The starting design is a 66-residue, three-helix minibinder that rests against strands and loops of its target, a MoaD/ThiS family protein from the Terrabacteria group.

Target sequence: MQVRVRLVAGLSQLAGRPRLELRLEDGATVDDLLRQLGDAHPTLKPGLPSALPVVAGSHARRDQPLHDGDEVSLLSPVAGGAGPTEGGHEWR

Starting binder: SPNDSVEELAERVRRLLIELFGPDNLKGAEELFEEIVEHVKKNPGKEKETFRGYIASVEELVADKQ

The two are predicted to dock like this:
Amino acid sequence: MQVRVRLVAGLSQLAGRPRLELRLEDGATVDDLLRQLGDAHPTLKPGLPSALPVVAGSHARRDQPLHDGDEVSLLSPVAGGAGPTEGGHEWR
Amino acid sequence: SPNDSVEELAERVRRLLIELFGPDNLKGAEELFEEIVEHVKKNPGKEKETFRGYIASVEELVADKQ
Repeated sequence: MQVRVRLVAGLSQLAGRPRLELRLEDGATVDDLLRQLGDAHPTLKPGLPSALPVVAGSHARRDQPLHDGDEVSLLSPVAGGAGPTEGGHEWR
Repeated sequence: SPNDSVEELAERVRRLLIELFGPDNLKGAEELFEEIVEHVKKNPGKEKETFRGYIASVEELVADKQ
């Protein structure tokens, strides 16, 4: 089955793009998704332990099964970090 | 704001989650809030920074709903 992953804020920067697609075994859970995501995209591994899943506008449990065509949004506290501090400063 | 307390940042996250999930899913918002708090506790000394990161994430999802 195919699942779309939406990467928010710092996770998007770590992956270099805001969205990914993964092919999972039928009956795969959110936890399976997170494990496969880290294996397929090692740059995300530092941010995945703190990532929290949202599916269909609700909190998703790690043992929750996914379905073909689902979109999983990952909330993360990972700062984009690359910009060394001037975030929020007025540039003009 | 840089002057916000940890408690003020936590309350901001809670309010954003309620906005994200809507009034008919307060349970889902509370459950996710509790997980955010658990992750904040795993980063002692970085509580404000961690809450601010989650705030930014939830704000992005709220903006997408609109």

Binder F21, in helix 1, and N25, in the following loop, meet the target's G57–H59 loop. Helix 2 gathers L32, E35, I36 and H39 around target L52. Helix 3 lays Y54, S57, V58 and L61 along target S73–P77, and its D64 forms a salt bridge with target R6. All structures and binding effects here are computed, not measured.

## Design 1: L17 and K46

Swapping L17→A in helix 1 and K46→R in the loop before helix 3 leaves predicted binding about the same. Neither position has a lasting contact with the target, before or after. The starting design remains the current lead.

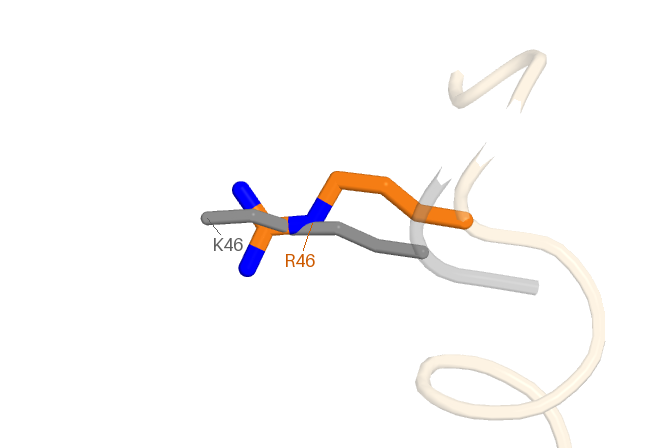
K46→R, with the old side chain gray and the new one orange; target residues, blue in other close-ups, are too distant to appear. Each close-up shows one of several predicted models, with close polar atoms joined by dashes; the text follows the consensus of the predictions, so the two can differ.

## Design 2: K46

K46→R alone also comes out level in the prediction and is set aside. The swap keeps the positive charge, and neither side chain engages the target.

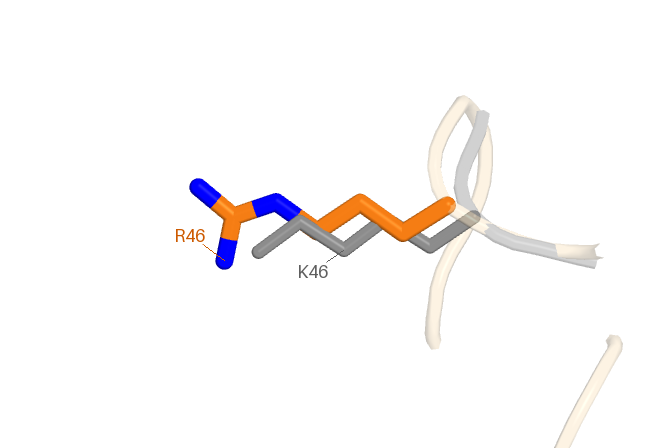
K46→R, with no target residue near enough to draw.

## Design 3: E35 and D64

Together, E35→R in helix 2 and D64→E in helix 3 are predicted to impair binding. R35 still lies against target L52 and H59 but lacks glutamate's hydrogen bond to the histidine. E64 keeps the salt bridge to target R6 and adds one to R19, while binder F21 and L61 lose touch with target V54 and R6, respectively. The extra bridge apparently cannot offset these losses.

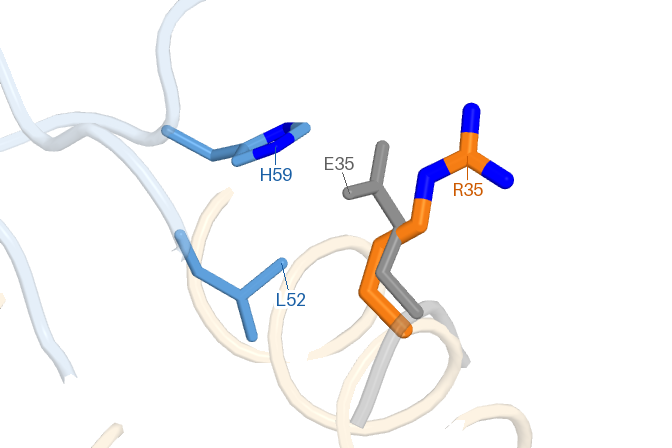
E35→R beside target L52 and H59.

## Design 4: G28 and K46

With G28→S in helix 2 and K46→R, the design comes out ahead in the prediction. Glycine only grazes target H59, whereas serine fits against S58 and H59 and hydrogen-bonds to the H59 backbone. Binder E31 also gains packing and a hydrogen bond with H59. Since K46→R alone changes little, serine is the likely cause. Both swaps enter the current lead.

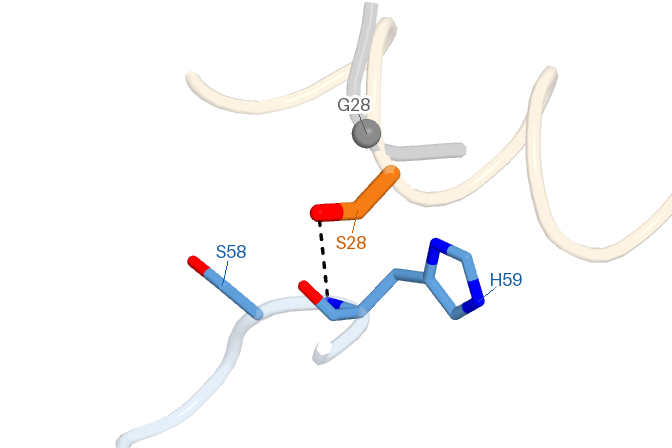
G28→S beside target S58 and H59.

## Design 5: F21 and S28

F21→N with S28→N brings a large predicted loss. Phenylalanine covers target V54, G57 and S58, but the smaller, polar N21 only brushes the last two. N28 hydrogen-bonds to target S58 instead of the H59 backbone, and binder N25 and E31 lose their hydrogen bonds to this loop. Either swap could be responsible.

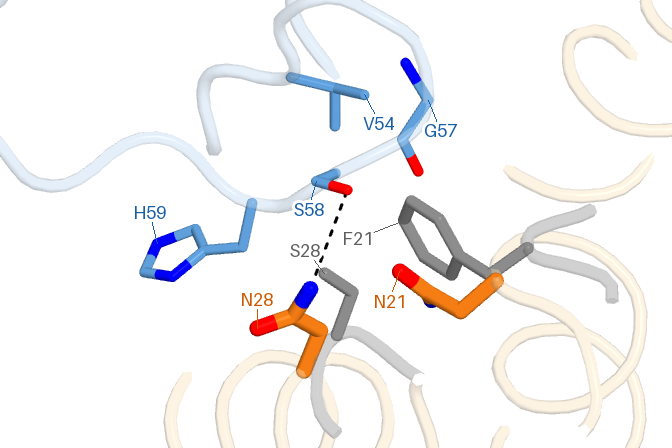
F21→N and S28→N with target V54, G57, S58 and H59.

## Design 6: F21

On its own, F21→Y is predicted to diminish binding sharply. Tyrosine gains a hydrogen bond to the target's H59 backbone but leaves target V54. Binder N25 loses its bonds to target G57 and S58, and binder S28 comes away from S58. Accommodating the added hydroxyl seems to upset the fit around the loop.

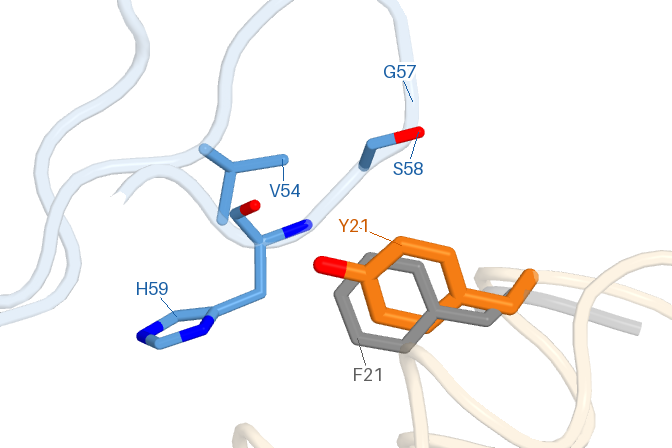
F21→Y with target V54, G57, S58 and H59.

## Design 7: E35 and Y54

Pairing E35→Q with Y54→E in helix 3 puts the design far behind in the prediction. No reliable placement emerges, so the new contacts are unknown. In the current lead, Y54 lies against target L52, S76 and P77 and hydrogen-bonds to the S50 backbone. A carboxylate probably suits that partly nonpolar patch poorly, though removing the E35 charge may also matter.

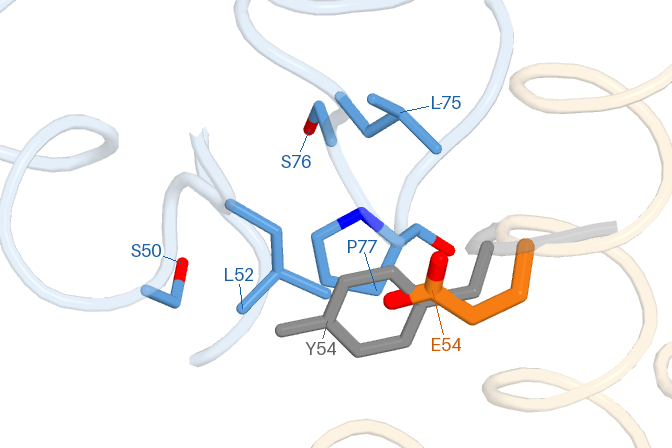
Y54→E with target S50, L52, L75, S76 and P77.

## Design 8: S28 and T50

A large predicted loss follows S28→Y and, in helix 3, T50→K. Y28 touches target S58 but gives up H59, and the hydrogen bonds from binder N25 and E31 to that loop vanish. K50 meets target P77 more fully than threonine does. The lost contacts suggest that the ring is too bulky for position 28, although the swaps are not separated.

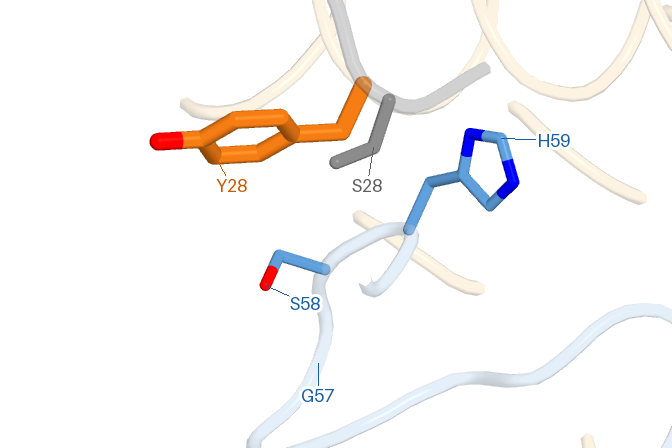
S28→Y beside target G57, S58 and H59.

## Design 9: K42 and T50

K42→A in helix 2 and T50→V are predicted to boost binding, and both join the current lead. A42 rests against target R92, where lysine has no lasting contact. Valine replaces threonine's hydroxyl with a methyl and meets target W91, plausibly a good nonpolar match. Binder E49 also reaches W91, and binder H39 hydrogen-bonds to the R92 backbone. Neither swap can be credited alone.

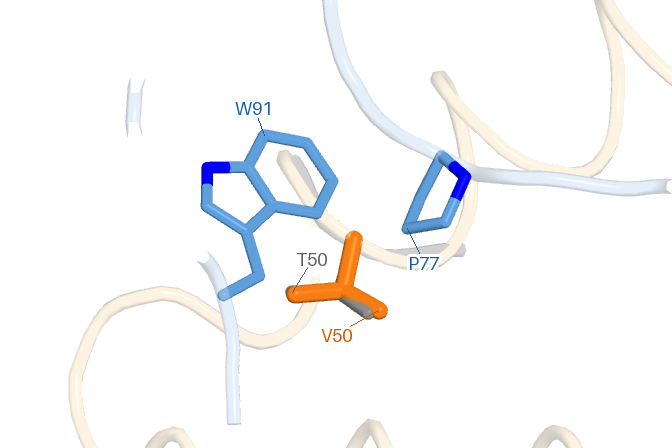
T50→V with target P77 and W91.

## Design 10: H39

H39→T in helix 2 gives a predicted gain and is carried forward. Histidine contacts target S50 and the R92 backbone, while threonine merely skims S50. Binder A42 lets go of target R92, and binder Y54 gains target L75. A smaller side chain may let Y54 settle better, but the contacts do not fully explain the result.

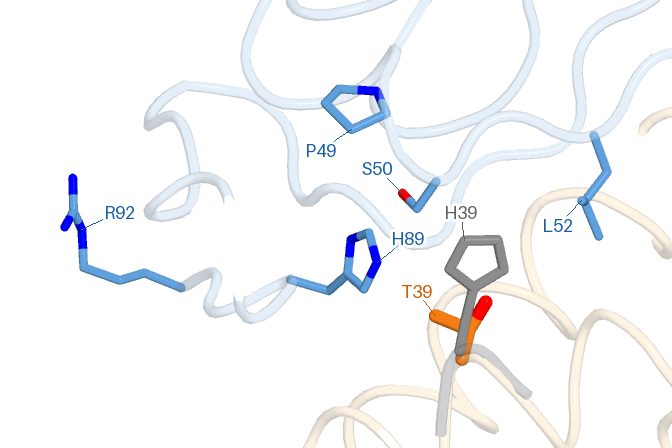
H39→T with target P49, S50, L52, H89 and R92.

## Design 11: S28 and R46

Restoring two starting residues, S28→G and R46→K, is predicted to impair binding severely. Position 46 hardly reaches target W91 either way. Glycine loses serine's packing and backbone hydrogen bond at the target loop, and binder E31 releases target H59. New packing by binder F21, L32 and E35 does not compensate, again pointing to the value of S28.

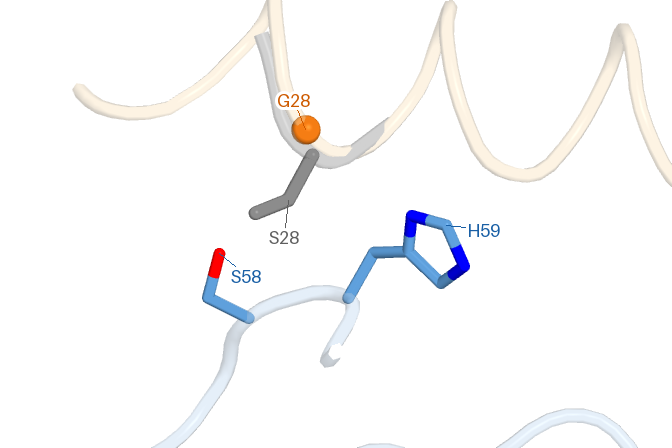
S28→G beside target S58 and H59.

## Design 12: S28 and A42

The design with S28→E and A42→V comes out far behind in the prediction. V42 picks up target R92, but E28 retains only the contact with target S58. Hydrogen bonds from binder positions 25, 28 and 31 to the loop all disappear. As with asparagine and tyrosine, a side chain larger than serine seems to disturb this network.

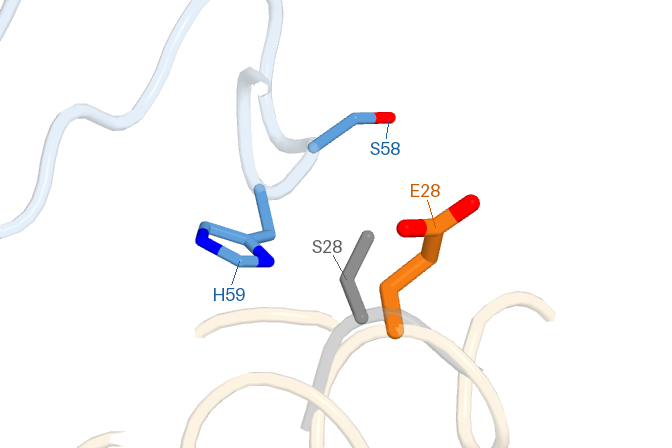
S28→E beside target S58 and H59.

## Design 13: N43 and Y54

N43→E, in the loop after helix 2, and Y54→H produce a large predicted loss. Position 43 stays off the interface, making Y54→H the likelier cause. Histidine keeps target L52 and P77 but loses L75, S76 and the S50 backbone hydrogen bond, while binder E60 loses packing against target A9. The smaller ring apparently lacks tyrosine's reach.

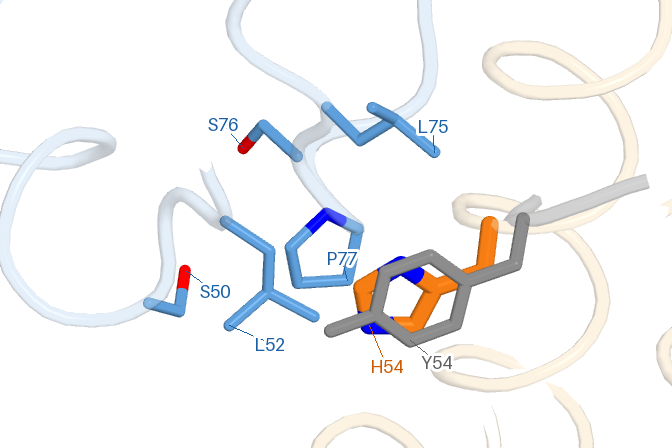
Y54→H with target S50, L52, L75, S76 and P77.

## Design 14: E35 and V50

Predicted binding falls steeply with E35→R and V50→M. Methionine touches target P77, as valine does in the current lead, and arginine this time keeps a hydrogen bond to target H59. However, binder N25 and S28 lose their hydrogen bonds to the target loop. Both designs containing R35 shed contacts in this region, which suggests the long, positive side chain is disruptive, though it is never tested alone.

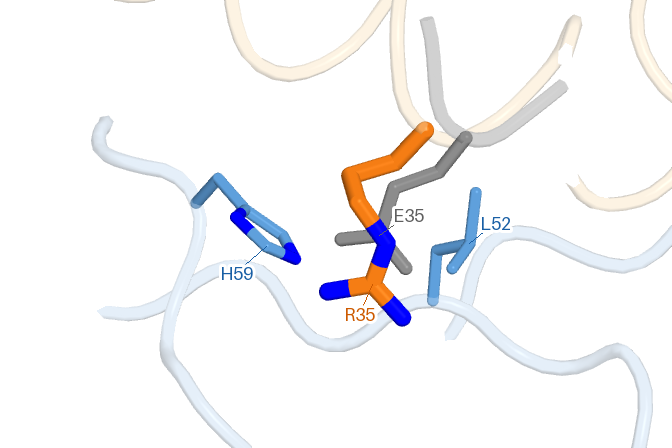
E35→R beside target L52 and H59.

## Design 15: E49 and F51

E49→A and F51→Y, both in helix 3, make little predicted difference and are not kept. Alanine gives up only a glancing contact with target W91, and neither ring at position 51 steadily meets the target.

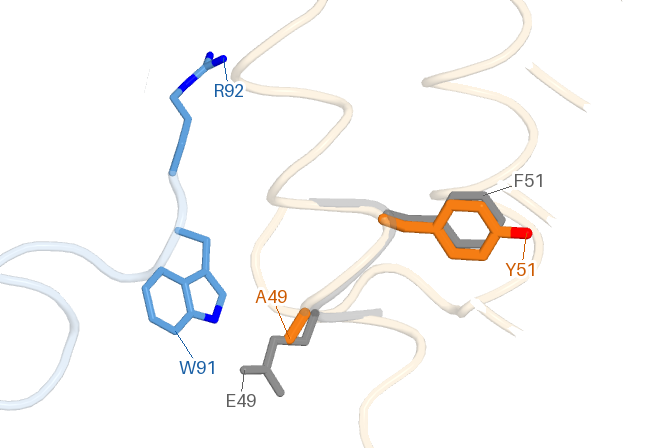
E49→A and F51→Y with target W91 and R92.

## Design 16: Y54 and S57

Y54→V with S57→R, also in helix 3, is predicted to diminish binding greatly. The binder cannot be placed with confidence. In the current lead, S57 sits against target L75 and hydrogen-bonds to the S76 backbone. Arginine may crowd that spot, while valine lacks both the ring and the hydroxyl of Y54.

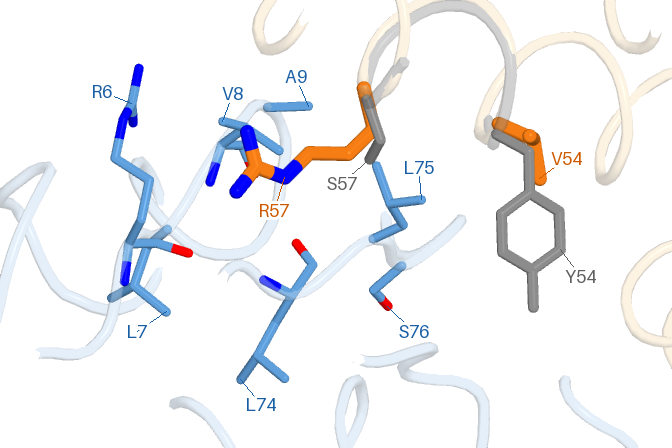
S57→R and Y54→V laid onto the earlier design's pose, with target R6–A9 and L74–S76.

## The resulting binder

Design 10 is the best overall, carrying G28→S, H39→T, K42→A, K46→R and T50→V. It comes out far ahead of the start in the prediction, with a confidently modelled interface.

Final sequence: SPNDSVEELAERVRRLLIELFGPDNLKSAEELFEEIVETVKANPGREKEVFRGYIASVEELVADKQ

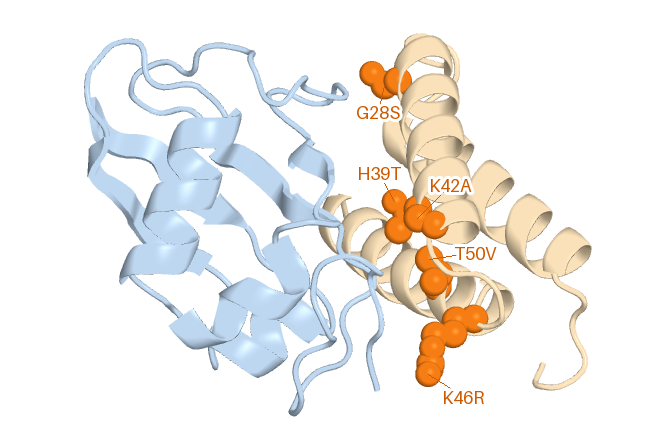
The final complex, with the target pale blue, the binder pale orange and side chains that differ from the start as orange spheres.

## What this target wants

At the target's G57–H59 loop, the predictions favor phenylalanine at binder position 21 and a small, hydrogen-bonding serine at 28, supported by polar N25, E31 and E35. Around target L52 and L75–P77, they favor tyrosine at 54, which combines broad packing with a bond to the target backbone. Threonine is preferred to histidine at 39, and A42 with V50 is favored as a pair.

Binder L32, I36, V58 and L61 supply nonpolar packing, S57 and E60 bond to the target backbone, and acidic D64 pairs with target R6, though none of these is tested individually.

The predictions argue against tyrosine at 21 and against glycine or larger residues than serine at 28. Designs that replace Y54 or introduce N21, R35 or R57 also fall behind, always alongside a second swap. Above all, they disfavor gaining a contact at the cost of the hydrogen bonds around the target's G57–H59 loop.